Researcher: On TonB from Flavobacterium, a binder must cover exposed hydrophobic side chains on a helix and a sheet while accommodating the lysines around them. How does a two-helix minibinder manage both?

The target: MKKIILLILVFCAFQNAQSQTDSSKAQPNEDNSIYNSGGIEVKPEFKGGLNKFYEYIAKNYRSPDVPGLKGKLLISFVVEKDGSITDIKVLKDIGYGSGEEAIRILKNCPKWSPAEQNGKTVRCQFMLPIAIQTP

The starting binder: QPPYPFAGISPGEYARIARRIMDRAERRIAEAVEERGGNVSRDEYLEIGRKIMLEAHDEVEAEEAAAQ

Modelled complex:
């Protein structure tokens, strides 16, 4: 029973059914999992807001030394309950070390204000687009 | 040298455009998740988000270029 439920939880098909029978047990998207930022009550936030975060990126990101490079990076990461950044994934890269540079910036990032849901601090994933255009 | 990842604009203008992309994408991601019953895995959420973020980026970039 529980092994079958764990396999189904990998596919996320029966999560609602589990919440009906035993809310004290870990749920794959609730207890030790990561909340999605869409629909969360209090979003995770860089100090000063998203504008200050993109200003931080603009000041610290070292663009590739590749003339005429134009592209889009898409990065995901987790804002932990203490505001630290973890689990950095490069969802779209343009090469030339661009994804690696985004990881460097995020690893050195000041702590964020964490997300909240139902009055509790939670782990929350965040997706970050970065536009690159070199001269 | 750094440090404008988007050449030819100020950091403030970069932030404005990036915010516009984010606002559009977040609304569409929320709608897409709701259409799926609000219960998507983390991997599903990232795939939905990847597609929508890239689409929103292309749209805003084209709109900004047209407005020049």
């Amino acid at each position: 029973m529980k092994k079958i439920i764990l396999l189904i939880l990998v596919f996320c098909a029966f999560q609602n059914a589990q919440s009906q029978t035993d809310s004290s047990k870990a749920q794959p998207n609730e207890d030790n999992s990561i909340y999605n930022s869409g629909g969360i009550e209090v979003k995770p936030e860089f100090k000063g807001g998203l504008n200050k975060f993109y200003e931080y990126i603009a000041k610290n990101y070292r663009s590739p030394d590749v003339p005429g490079l134009k592209g889009k990076l898409l990065i995901s990461f987790v804002v932990e309950k203490d505001g630290s950044i973890t689990d950095i994934k490069v969802l779209k890269d343009i090469g030339y070390g661009s994804g690696e540079e985004a990881i460097r910036i995020l690893k050195n990032c000041p702590k964020w204000s964490p997300a909240e849901q139902n009055g509790k601090t939670v782990r929350c994933q965040f997706m970050l687009p970065i536009a690159i255009q070199t001269p | 040298q750094p440090p404008y990842p988007f050449a030819g604009i100020s950091p403030g203008e970069y932030a404005r455009i990036a915010r516009r992309i984010m606002d559009r994408a977040e609304r569409r991601i929320a709608e897409a998740v709701e259409e799926r019953g609000g219960n998507v895995s983390r991997d599903e959420y990232l795939e939905i988000g990847r597609k929508i973020m890239l689409e929103a980026h292309d749209e805003v970039e084209a709109e900004e270029a047209a407005a020049q």

Modeller: Every structure and outcome here is a computed estimate that experiments would have to confirm. Each mutant changes only the binder, and is built on and compared with the incumbent, the best design so far.

Researcher: Take asparagine 39 to isoleucine and glutamate 61 to glutamine. Asn39 has no stable contact; Glu61 pairs with target Lys70.

Modeller: The modelled interaction gets weaker. Ile39 only grazes target Lys25, and Gln61 target Ala131. The lost charge pair might matter, but neither change is isolated.

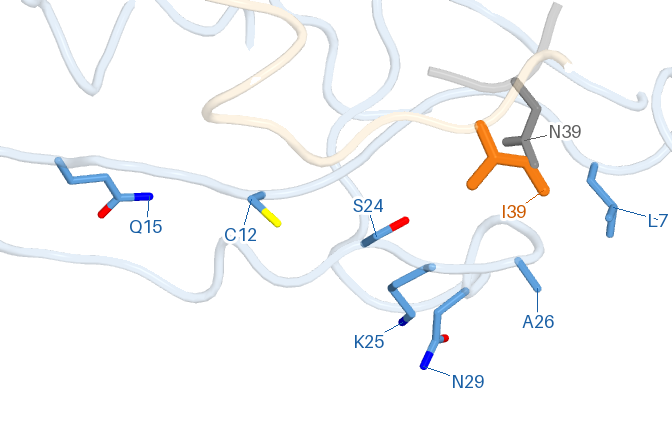
Asparagine 39 to isoleucine near target Lys25, with the old side chain gray, the new one orange and target residues blue. Only one of the repeated predictions is pictured each time, with dashes for its possible hydrogen bonds; a bond that most other predictions lack is treated as absent in the text.

Researcher: What about glutamate 26 to lysine, arginine 42 to alanine and methionine 53 to leucine? Glu26 pairs with target Lys43, Arg42 with target Asp87, and Met53 rests on the sheet's Leu74, Met127 and Pro129.

Modeller: A large predicted loss, with no reliable binding arrangement. Removing both salt bridges and putting lysine opposite lysine is a plausible cause.

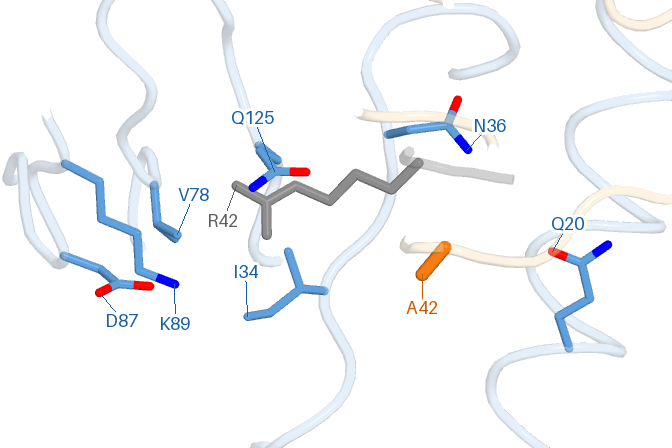
Arginine 42 to alanine, with target Ile34, Asp87 and Gln125.

Researcher: And tyrosine 4 to histidine, methionine 53 to phenylalanine and histidine 57 to serine? Tyr4 skims target Ala58 and Ser63, Met53 covers the sheet, and His57 touches target Lys72 and Ala131.

Modeller: The modelled interaction gets much stronger, making this the incumbent. His4 lies against target Ala58, Phe53 keeps methionine's partners, and Ser57 hydrogen-bonds to target Lys72. Binder Phe6 also reaches target Tyr54 and Ile57. Better hydrophobic burial may contribute, though the credit is shared.

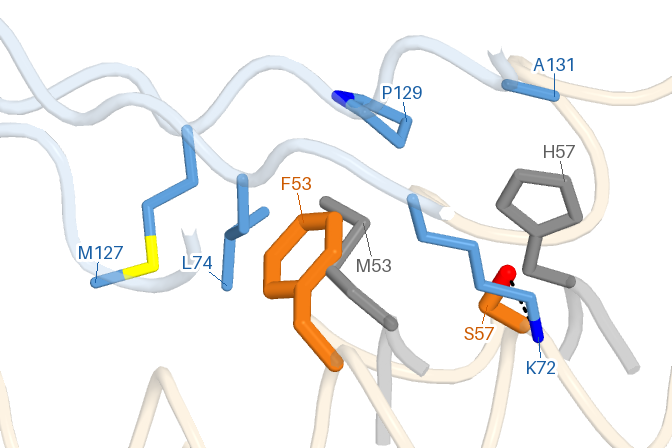
Methionine 53 to phenylalanine and histidine 57 to serine, with target Lys72, Leu74, Met127 and Pro129.

Researcher: Suppose phenylalanine 53 to leucine, on that sheet patch, accompanies glutamate 61 to tryptophan. Glu61 now pairs with target Lys72.

Modeller: That is expected to hurt. Leu53 keeps the same neighbours and Trp61 meets target Ala131, but the salt bridge goes and binder Phe6 leaves the target helix. Leucine may also fill the patch less well.

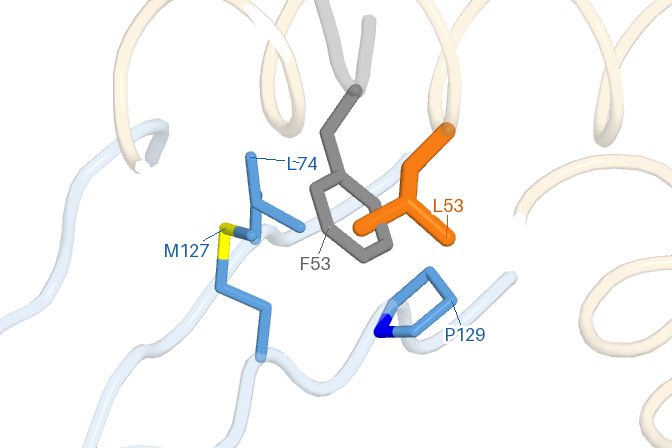
Phenylalanine 53 to leucine, with target Leu74, Met127 and Pro129.

Researcher: Consider proline 5 to asparagine and alanine 30 to glutamine. Pro5 touches target Tyr61 and bonds backbone to backbone with target Gln133; Ala30 has no lasting partner.

Modeller: A predicted gain, and both changes join the incumbent. Asn5 holds no contact and Gln30 merely brushes a target loop. However, binder His4 gains target Tyr61 and hydrogen bonds to target Ala58 and Ser63. Perhaps removing proline lets the binder's loop settle differently.

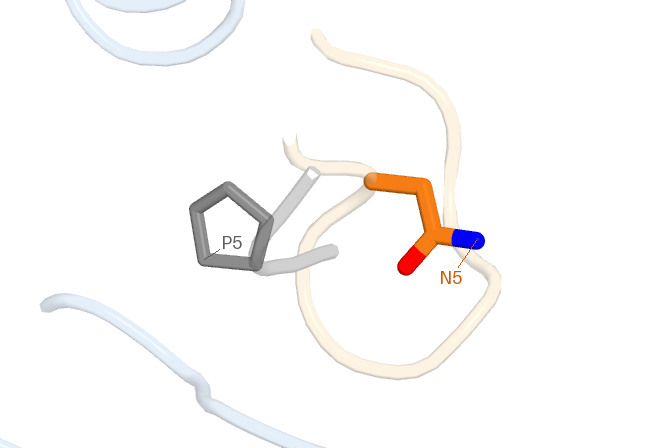
Proline 5 to asparagine, with the old binder laid onto the new pose.

Researcher: How about proline 11 to aspartate, arginine 19 to methionine and glycine 38 to alanine? Pro11 sits on target Tyr54, Glu55 and Ala58, Arg19 on target Leu50, and Gly38 grazes target Ser23.

Modeller: Predicted to be very damaging. The binder shifts, Met19 keeps its partner, and Asp11 and Ala38 hold nothing. Aspartate probably suits that surface poorly, especially beside target Glu55.

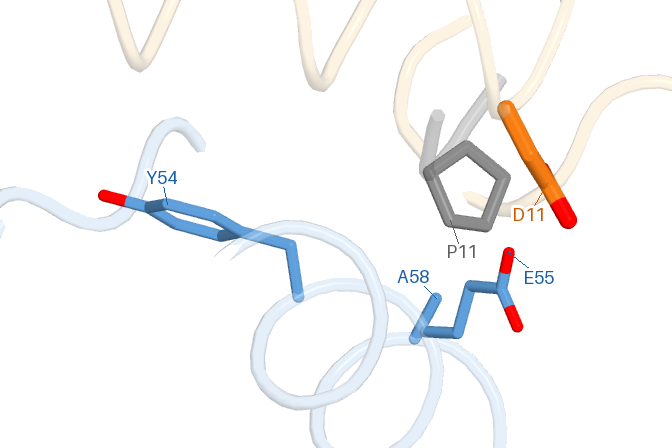
Proline 11 to aspartate, with target Tyr54, Glu55 and Ala58.

Researcher: Then tyrosine 14 to methionine and methionine 22 to tryptophan? Tyr14 touches target Tyr54 and Ile130 and hydrogen-bonds to target Ala131's backbone. Met22 touches target Leu50 and Phe126.

Modeller: The modelled interaction gets far weaker. Trp22 spreads along the target strand to Pro129, but Met14 retains only target Tyr54. The extra surface may not repay losing tyrosine's ring and hydroxyl, or tryptophan may crowd the interface.

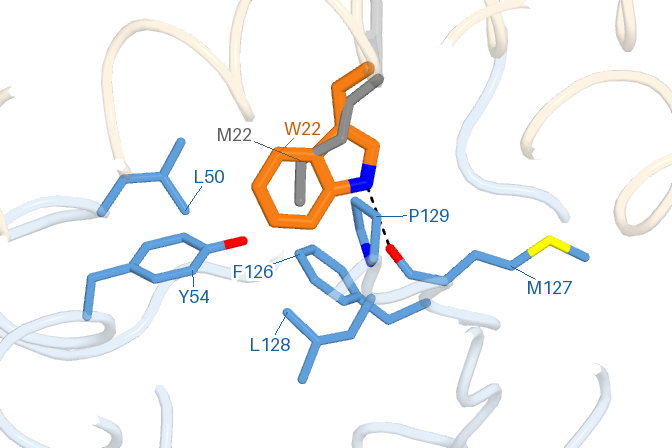
Methionine 22 to tryptophan, with target Leu50, Phe126, Met127 and Pro129.

Researcher: Take arginine 19 to leucine, glutamate 26 to proline and tyrosine 45 to glutamate. On the target, Arg19 touches Leu50, Glu26 engages Ser37 and Lys43, and Tyr45 touches Asn36 and Gln125.

Modeller: Expected to hurt badly. The binder moves; Leu19 gains neighbours and Glu45 hydrogen-bonds to target Asn36, but Pro26 loses the salt bridge. Proline, lacking a backbone NH, probably also disrupts the first helix.

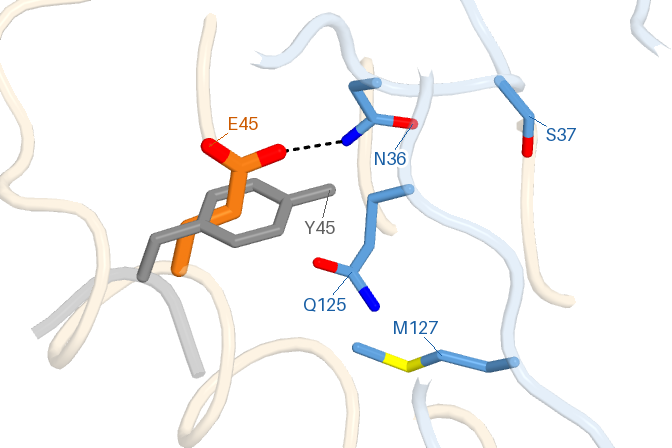
Tyrosine 45 to glutamate, with target Asn36, Ser37 and Gln125.

Researcher: What of phenylalanine 6 to alanine and glutamate 26 to glutamine? Phe6 nestles among target Tyr54, Ile57, Ala58 and Ile130, while Glu26 pairs with target Lys43.

Modeller: A steep predicted loss. Ala6 moves to target Gln133 and Thr134, and Gln26 offers Lys43 only a hydrogen bond. Losing the buried ring, the charge or both could explain it.

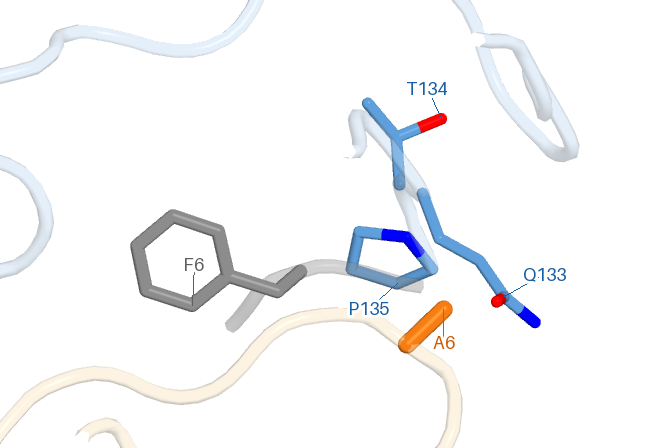
Phenylalanine 6 to alanine near target Gln133 and Thr134, with the old binder laid onto the new pose.

Researcher: And histidine 4 to arginine, glycine 37 to threonine and leucine 46 to glutamate? His4 engages target Ala58, Tyr61, Ser63, Ala131 and Ile132. Gly37 has no partner; Leu46 touches target Lys89.

Modeller: Predicted to be highly harmful. Glu46 pairs with that lysine and Thr37 stays free, but the binder shifts and Arg4 only skims the target. Arginine probably cannot reproduce histidine's compact fit.

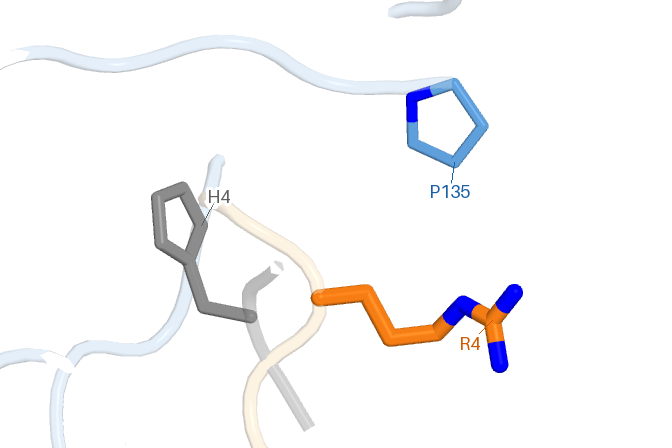
Histidine 4 to arginine near target Pro135, with the old binder laid onto the new pose.

Researcher: Consider alanine 7 to methionine, glutamate 34 to threonine and phenylalanine 53 to methionine. Ala7 grazes target Ala131 and Gln133, Glu34 has no partner, and Phe53 covers the sheet patch.

Modeller: Predicted to be tolerated, so the incumbent stays. Met7 reaches target Ala58, Thr34 stays free, and Met53 keeps the ring's partners. Some His4 bonds disappear, possibly offset by a new backbone bond from binder Phe6.

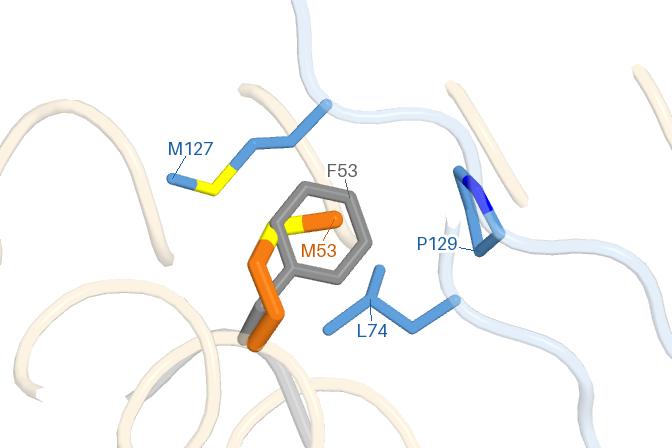
Phenylalanine 53 to methionine, with target Leu74, Met127 and Pro129.

Researcher: What about arginine 50 to alanine and phenylalanine 53 to alanine? Arg50 lies on target Leu91, beside Phe53's patch.

Modeller: The modelled interaction gets much weaker. The binder shifts and both alanines hardly reach the sheet, presumably being too short to cover it.

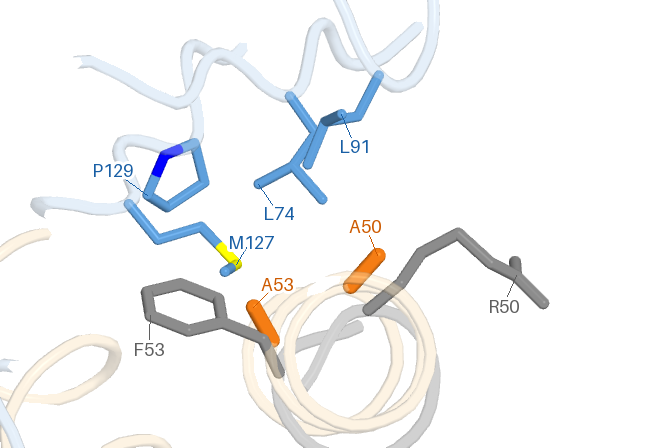
Arginine 50 to alanine and phenylalanine 53 to alanine, with target Leu74, Leu91 and Met127.

Researcher: And arginine 19 to tyrosine with glutamine 30 to leucine? Arg19 touches target Leu50; Gln30 brushes the target loop around Gly38.

Modeller: Predicted to be harmless, without displacing the incumbent. Tyr19 keeps Leu50 and hydrogen-bonds to its backbone, while Leu30 remains peripheral. Neither position seems demanding.

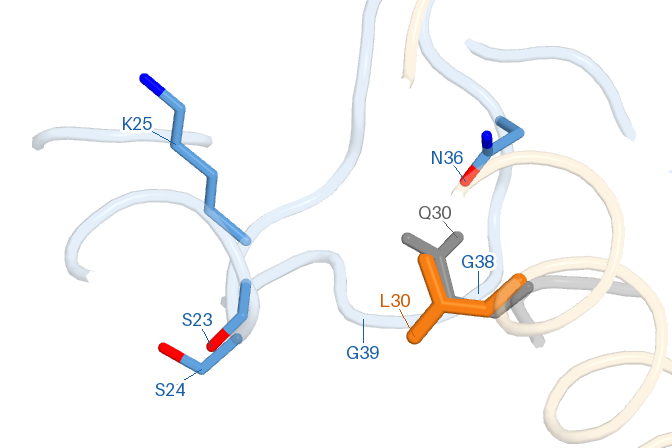
Glutamine 30 to leucine, with target Asn36, Gly38 and Gly39.

Researcher: Take alanine 15 to glutamine and glutamate 34 to tryptophan. Ala15 sits against target Leu50, Asn51 and Tyr54; Glu34 has no steady contact.

Modeller: A large predicted loss. The binder shifts, Gln15 loses Leu50, and Trp34 finds no partner. Glutamine may be too bulky where the helices meet.

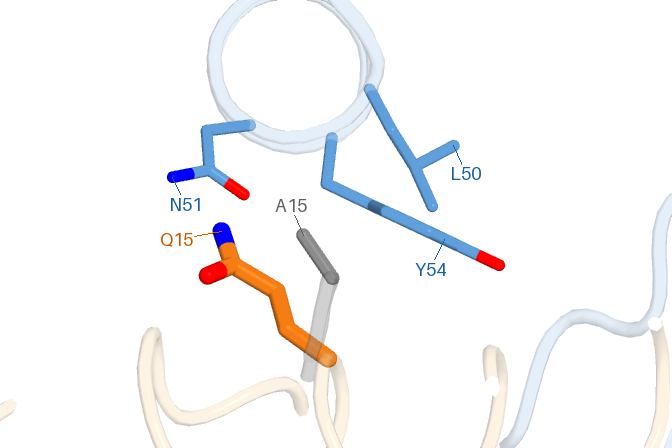
Alanine 15 to glutamine, with target Leu50, Asn51 and Tyr54.

Researcher: How about alanine 18 to valine, methionine 22 to glutamate and glutamate 61 to arginine? On the target, Ala18 touches Tyr54, Met22 touches Leu50 and Phe126, and Glu61 pairs with Lys72.

Modeller: The modelled interaction is about unchanged, and the incumbent stands. Val18 adds target Leu50 and Pro129, perhaps compensating as Glu22 withdraws. Arg61 has no partner, so that salt bridge appears dispensable here.

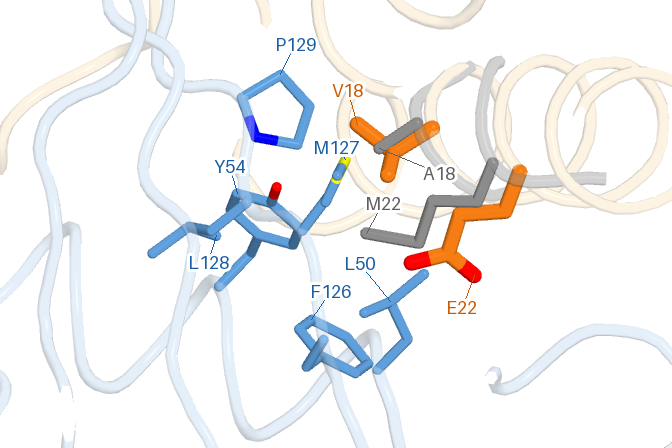
Alanine 18 to valine and methionine 22 to glutamate, with target Leu50, Tyr54 and Pro129.

Researcher: And arginine 19 to glutamine, on target Leu50, with phenylalanine 53 to tyrosine, on the sheet patch?

Modeller: Predicted to be tolerated, with no advantage. Gln19 keeps its partner, and Tyr53 holds target Leu74 and Met127, though not Pro129. The ring probably still gives enough cover.

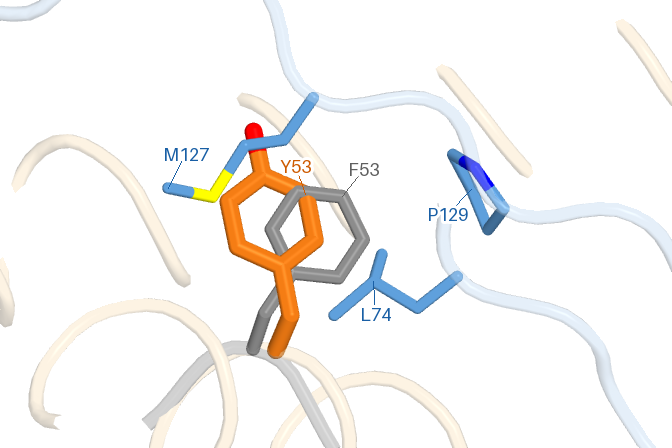
Phenylalanine 53 to tyrosine, with target Leu74, Met127 and Pro129.

Researcher: Which design is best overall?

Modeller: The one carrying His4, Asn5, Gln30, Phe53 and Ser57, whose modelled interaction is much stronger than the starting binder's: QPPHNFAGISPGEYARIARRIMDRAERRIQEAVEERGGNVSRDEYLEIGRKIFLEASDEVEAEEAAAQ

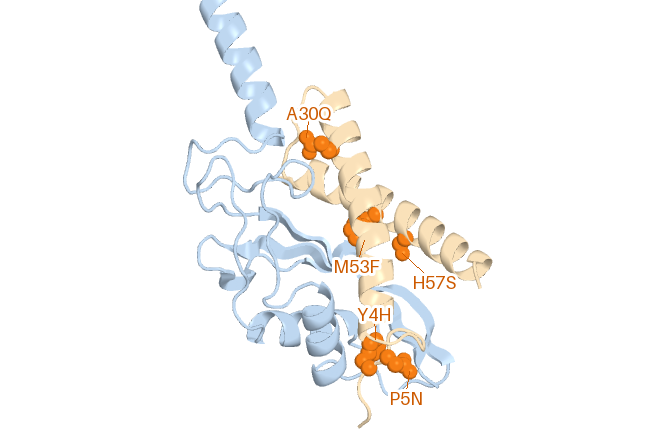
The final complex, with the target pale blue, the binder pale orange and changed side chains as orange spheres.

Researcher: What does this target want from a binder?

Modeller: Allowing that changes always come in groups, the predictions favor binder His4, Phe6 and Tyr14 between the target's helix and its strand around Ala131, with compact Pro11 and Ala15 against that helix. Binder position 53 suits phenylalanine, methionine or tyrosine over target Leu74 and Met127. Around the edge, they favor keeping binder Glu26 opposite target Lys43 and binder Arg42 opposite target Asp87. Binder positions 19 and 30 look more permissive. They argue against shrinking the buried side chains, crowding position 15, putting proline mid-helix, or adding contacts at the expense of these anchors.